The target is the HTH-type transcriptional regulator ImmR from Eubacteriales, possibly a single domain of it.

Target sequence: MSKEEIASRLRAAREKAGYKQEDIANILGVTPQKVSSFETGRTRVDVDTLVTLCKLYNVDANDIMGIAPPEKNPLDRLITVYTRSRKNLSQEEKMRLARIILSDDDDEE

Starting nanobody, numbered sequentially along the chain: QVQLVESGGGLVQPGRSLRLSCAASGYDFSDANFAWYRQAPGKQRELVASINNDGFPFYADSVKGRFTISRDNGKNTVYLQMNSLKPEDTAVYYCNVGGREYWGQGTQVTVSS

Co-folded model of the target and the binder:
């Protein structure tokens, strides 16, 4: 992901959290112009600063950087896929999944 | 409806301490970021301290090491412990929740000999 897109996501996160650039500058011990340069992509944000801002804004650093989270175990993957799809599933399809999940037959693994 | 009520302000001498409280109601406190802001006469309101939903504190450089923000989920209350107060800390202190536009009426802190 480009540093300009990361910068834009940081600006959006700050605005959603309700902070002014001056507030962030005061926390980081820098000028408001330095905060503005992070949010335009003129200056690259170091990792420690990025982590601090993500904690302050209540956002996941991976989302800001566009990094996919690590692959989860098979159950977590199944839950994720089902959760994304379940409102589009018919009642019959949901019942089919329920029967598979509740089966005592271990040959599926 | 969200309500925020600040208390604990007063007139104190330099080097003394005060503890501010912010009682919150009408909000899901467990998922909120809370913040203390202050506004001196003729100046813009500035962030003093923030505490995120995980309980991590953040401080403006001017108060770091002197002020401590904390939260008590059982009482729906956020605190600001202000030690080693300086005349420059004189301001009305406001509580704010999670980027929302709700503010309390503020509590006056005056540090003067």
């Amino acid at each position: 992901m480009s540093k300009e897109e990361i910068a834009s996501r940081l600006r959006a996160a700050r605005e959603k959290a309700g902070y002014k650039q001056e507030d962030i500058a005061n926390i980081l011990g820098v000028t408001p112009q330095k905060v503005s340069s992070f949010e335009t992509g003129r200056t690259r944000v170091d990792v420690d600063t990025l982590v601090t801002l993500c904690k302050l804004y209540n956002v996941d650093a991976n989302d800001i950087m566009g990094i996919a989270p690590p692959e989860k175990n098979p159950l977590d993957r199944l839950i994720t896929v089902y959760t994304r799809s379940r409102k589009n599933l018919s009642q019959e399809e949901k019942m089919r999944l329920a029967r598979i999940i509740l089966s005592d037959d271990d040959d599926e693994e | 409806q969200v309500q925020l009520v600040e208390s604990g302000g007063g007139l104190v001498q330099p080097g003394r301490s005060l503890r501010l409280s912010c009682a919150a109601s009408g909000y899901d406190f467990s998922d909120a970021n809370f913040a203390w802001y202050r506004q001196a006469p003729g100046k813009q309101r500035e962030l003093v301290a923030s505490i995120n939903n995980d309980g991590f504190p953040f401080y403006a450089d001017s108060v770091k090491g002197r002020f401590t923000i904390s939260r008590d989920n059982g009482k729906n209350t956020v605190y600001l412990q202000m030690n080693s107060l300086k005349p420059e800390d004189t301001a009305v202190y406001y509580c704010n929740v999670g980027g929302r536009e709700y503010w309390g009426q503020g509590t006056q802190v005056t540090v003067s000999s």

All structures and outcomes here are computed predictions, and none has been confirmed by experiment.

## Trial 1: N33Y

Binder N33, in CDR1, hydrogen-bonds to target N58 and the backbone of target L56. What happens when it becomes tyrosine?

Result: N33Y is predicted to be damaging, and the variant has no reliable binding pose. A long aromatic side chain probably cannot reproduce the bonds of the short amide.

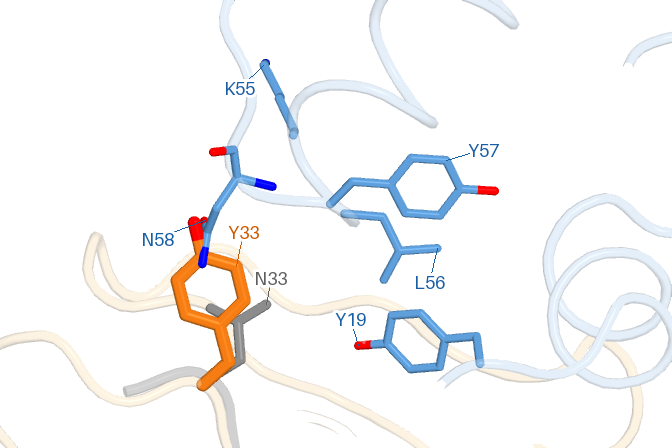
N33Y is overlaid on the parent pose near target Y19, L56 and N58, with the old side chain gray, the new one orange and target residues blue. Each close-up shows one of several predicted models, with close polar atoms joined by dashes; only those that persist from model to model count as bonds in the text.

## Trial 2: F56W

Binder F56, in CDR2, only grazes target K55. How does the larger ring of tryptophan compare?

Result: F56W is predicted to be tolerated, with no clear gain, so the parent sequence stays. W56 rests against K55, and binder D31 and N53 gain hydrogen bonds to target N58. Added contacts evidently need not improve a design.

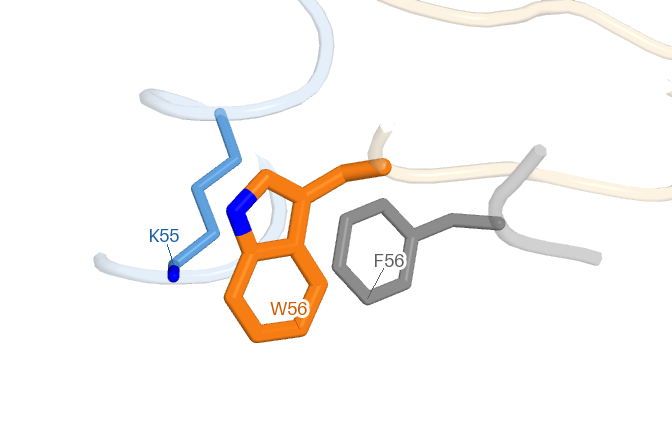
F56W is shown with target K55.

## Trial 3: S50F

Binder S50, in CDR2, forms a hydrogen bond with target Y19. What is the effect of phenylalanine here?

Result: The predicted effect is strongly negative, and the complex cannot be modelled with confidence. Phenylalanine lacks serine's hydroxyl and likely needs more room than this spot offers.

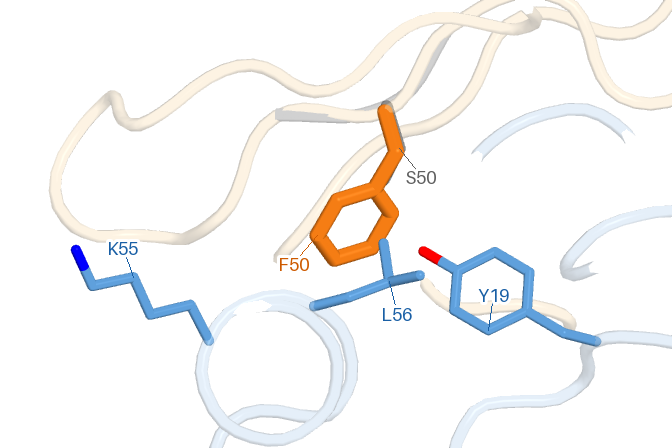
S50F is overlaid on the parent pose near target Y19, K55 and L56.

## Trial 4: N52L

Binder N52, in CDR2, hydrogen-bonds to the backbone of target K55. How does leucine, similar in size but nonpolar, fare?

Result: N52L is inferior by the score and yields no dependable pose. Leucine's side chain cannot form a hydrogen bond, which suggests that polarity matters here.

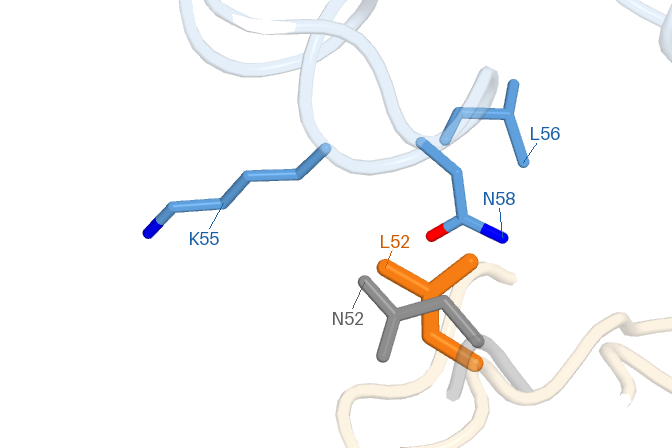
N52L is overlaid on the parent pose near target K55, L56 and N58.

## Trial 5: N53I

Binder N53, also in CDR2, makes only glancing contact with target N58. What does isoleucine do in its place?

Result: N53I is expected to enhance affinity and becomes part of the parent sequence. I53 packs against N58. The old amide had no steady hydrogen bond to the target to lose, so a compact nonpolar side chain probably adds contact at little cost.

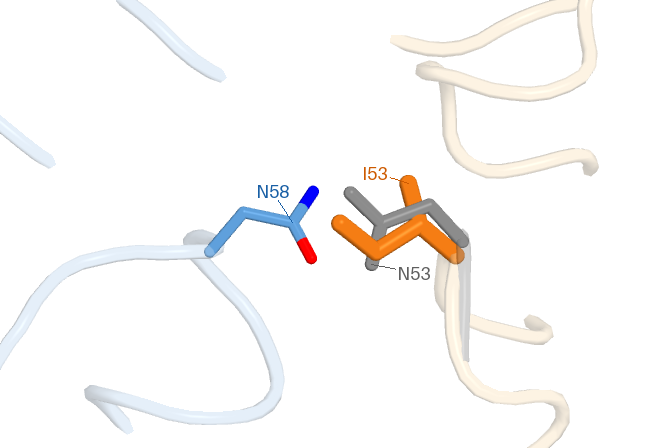
N53I is shown beside target N58, with the old binder overlaid on the new pose.

## Trial 6: S50W

Binder S50 offers its hydroxyl to target Y19. How does tryptophan, with a hydrogen-bond donor in its ring, perform instead?

Result: S50W is expected to hurt badly, and no convincing pose emerges. Together with S50F, this suggests that large rings crowd the site, whether or not they carry a donor.

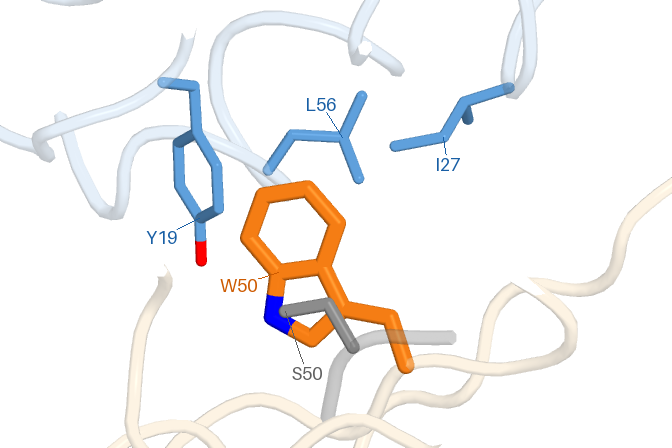
S50W is shown with target Y19, I27 and L56.

## Trial 7: G99F

Binder G99, in CDR3, lightly brushes target A17 and G18. What follows from replacing it with phenylalanine?

Result: G99F is predicted to be highly damaging, leaving the binder's placement uncertain. Glycine may allow a close approach or a backbone bend that a bulky residue prevents.

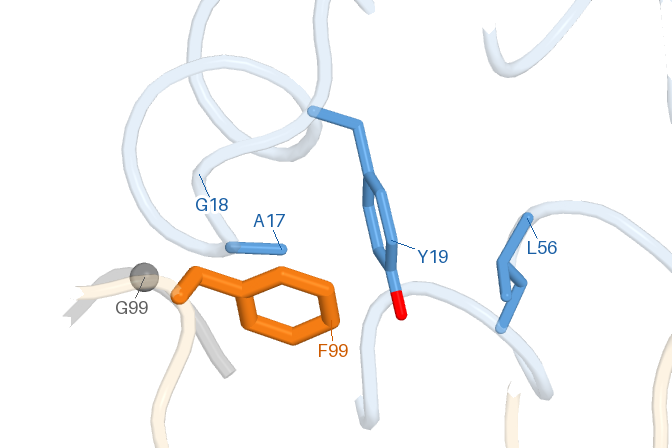
G99F is overlaid on the parent pose near target A17, G18 and Y19.

## Trial 8: G98P

Binder G98, in CDR3, has no consistent contact with the target. What happens when this flexible residue becomes proline?

Result: The predicted effect is strongly positive, and G98P joins N53I in the parent sequence. P98 lies against target G18 and Y19, while binder G99 gains a backbone-to-backbone hydrogen bond with G18. Proline restricts the backbone, so it plausibly holds CDR3 in a shape that suits this target loop.

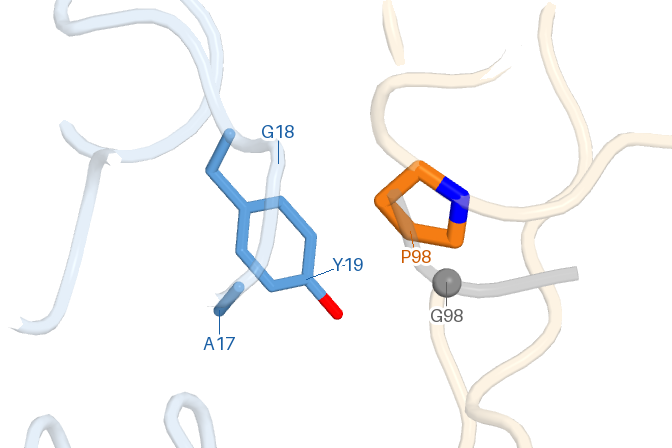
G98P is shown with target A17, G18 and Y19.

## Trial 9: F58Y

Binder F58, in CDR2, sits against target I27, T52, K55 and L56. What difference does the added hydroxyl of tyrosine make?

Result: F58Y is expected to reduce affinity sharply, and its pose is unreliable. The patch is largely nonpolar, so the hydroxyl may clash or be buried without a bonding partner.

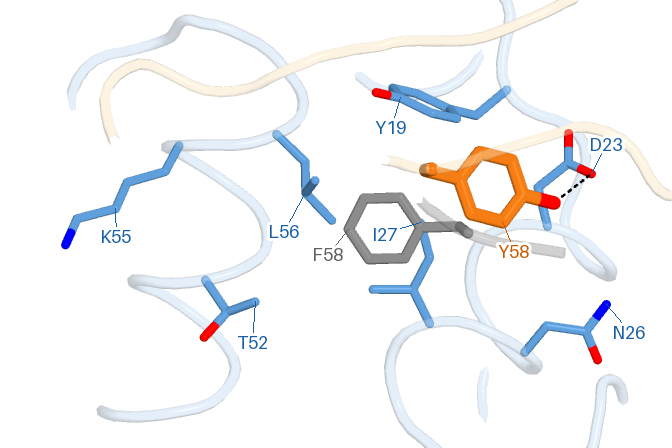
F58Y is shown among target residues including I27, T52, K55 and L56.

## Trial 10: P98I

Binder P98 rests on target G18 and Y19. How does isoleucine, also nonpolar, compare?

Result: P98I is far inferior by the score. I98 touches the same two residues, but binder N33 loses its hydrogen bond to target N58. Nonpolar contact alone seems insufficient, which points to a role for proline's shape or rigidity.

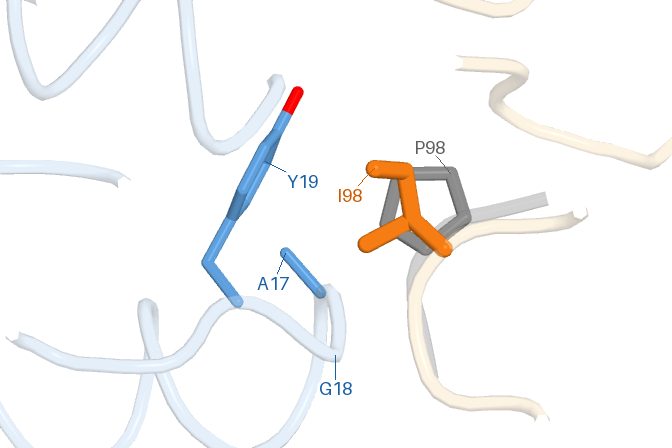
P98I is shown with target A17, G18 and Y19.

## Trial 11: F58I

The ring of binder F58 spans target I27, T52, K55 and L56. What happens with the smaller isoleucine?

Result: F58I is predicted to be tolerated, ranking about level, and F58 stays. I58 keeps contact with I27 and L56, while binder F56 reaches target T52 and binder N52 bonds to target N58. Set beside F58Y, this suggests that nonpolar character matters more than an aromatic ring.

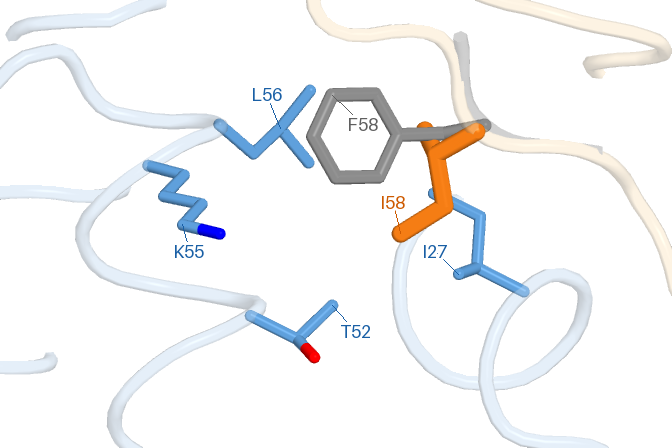
F58I is shown with target I27, T52, K55 and L56.

## Trial 12: P98W

Binder P98 meets target G18 and Y19 with a small ring. What is the effect of tryptophan's much broader one?

Result: P98W is expected to hurt severely, with no trustworthy pose. Tryptophan gives up proline's backbone restraint and may also be too bulky beside the target loop.

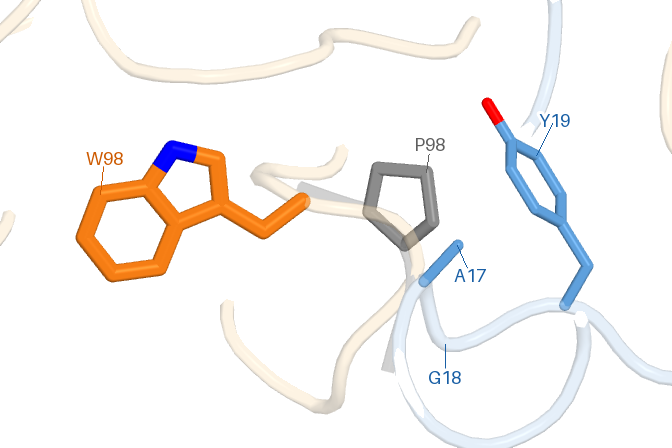
P98W is overlaid on the parent pose near target A17, G18 and Y19.

## Trial 13: F56Q

In the current parent sequence, binder F56 leans on target K55. How does polar glutamine fare here?

Result: The predicted effect is strongly negative. Q56 makes no lasting target contact, and binder K64 loses a hydrogen bond to the backbone of target I27. Since tryptophan is tolerated, a broad ring against lysine's hydrocarbon stem may help seat the binder.

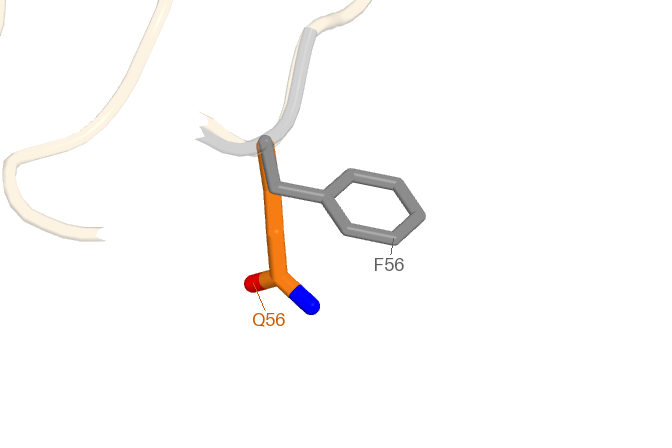
F56Q is shown with the old binder overlaid on the new pose and no target residue close enough to draw.

## Trial 14: A32K

Binder A32, in CDR1, has no steady contact with the target. What does a long, positively charged lysine do here?

Result: A32K is predicted to be advantageous and is carried forward with N53I and G98P. K32 also stays clear of the target, although binder framework residue L47 gains a backbone hydrogen bond to target N26. The effect may be indirect, and the contacts do not establish its cause.

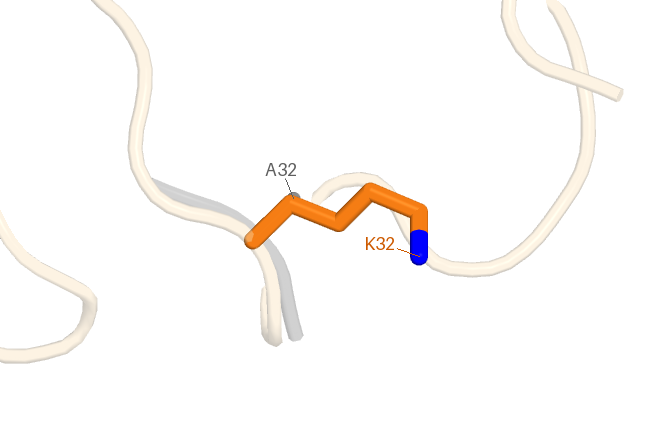
A32K is shown with no target residue close enough to draw.

## Trial 15: P98V

Binder P98 contacts target G18 and Y19. How does valine, close to proline in size, perform?

Result: P98V is expected to reduce affinity greatly. V98 keeps both contacts, yet binder N33 loses hydrogen bonds to target Y19 and the L56 backbone. As with isoleucine, the disturbance reaches CDR1, supporting the idea that proline helps position the binder beyond its own contacts.

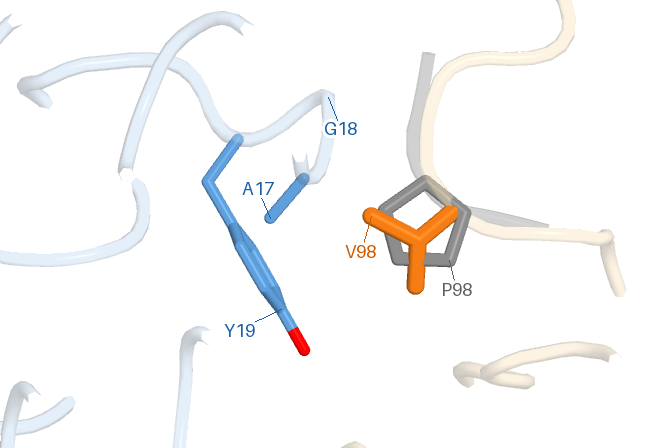
P98V is shown with target A17, G18 and Y19.

## Trial 16: I53Y

Binder I53 packs against target N58. What changes when it becomes tyrosine?

Result: I53Y is inferior by the score. Y53 still meets N58, but binder N33 no longer bonds to target Y19 or the L56 backbone. The larger ring may shift the neighbouring polar contacts out of alignment.

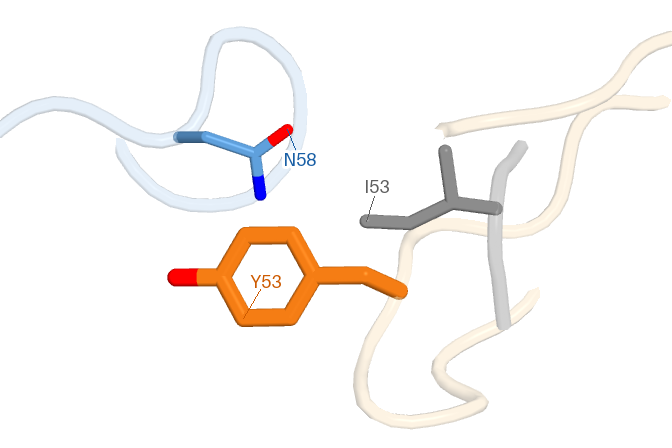
I53Y is shown with target N58.

## Trial 17: N52I

The amide of binder N52 bonds to the backbone of target K55. How does isoleucine fare in its place?

Result: N52I is predicted to be very damaging. I52 touches target K55 and L56, but target N58 loses both its hydrogen bond with binder N33 and its contact with binder I53. As with leucine, a nonpolar side chain appears to be a poor substitute for the amide.

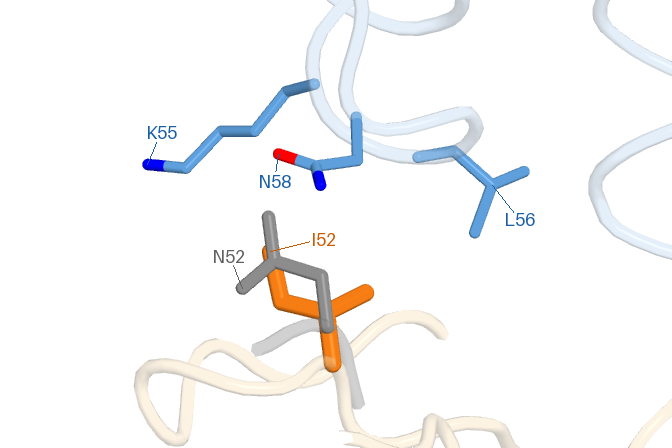
N52I is shown with target K55, L56 and N58.

## What the predictions favor

The best design carries A32K, N53I and G98P. It is far superior to the start by the score, and its interface is predicted with confidence.

Final sequence: QVQLVESGGGLVQPGRSLRLSCAASGYDFSDKNFAWYRQAPGKQRELVASINIDGFPFYADSVKGRFTISRDNGKNTVYLQMNSLKPEDTAVYYCNVPGREYWGQGTQVTVSS

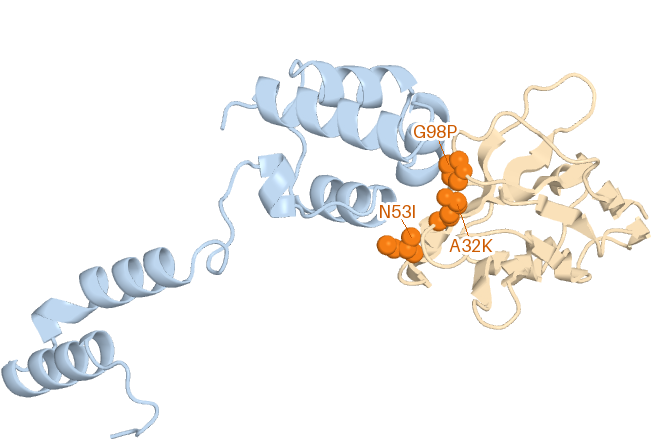
The final complex has the target in pale blue, the binder in pale orange and the side chains that differ from the start as orange spheres.

The predictions favor small polar side chains at three binder positions. N33 bonds to target Y19, N58 and the L56 backbone, S50 to Y19, and N52 to the K55 backbone. Aromatic replacements at 33 and 50, and aliphatic ones at 52, are best avoided.

Nonpolar contacts complement these bonds. Binder position 58 favors phenylalanine or isoleucine against target I27 and L56, but not tyrosine. Position 56 favors an aromatic ring over glutamine near target K55, and position 53 favors isoleucine over asparagine or tyrosine against target N58.

At the target's G18 and Y19 loop, binder P98 outranks every alternative tried, and G99, whose backbone bonds to G18, is favored over phenylalanine. Binder K32 is preferred to alanine for unclear reasons. Framework residues L47, A60 and D61 complete the modelled interface around target Y19, D23, N26, I27 and G29, though no edit tests them. Overall, the predictions favor compact additions that preserve the hydrogen bonds of binder N33, S50 and N52.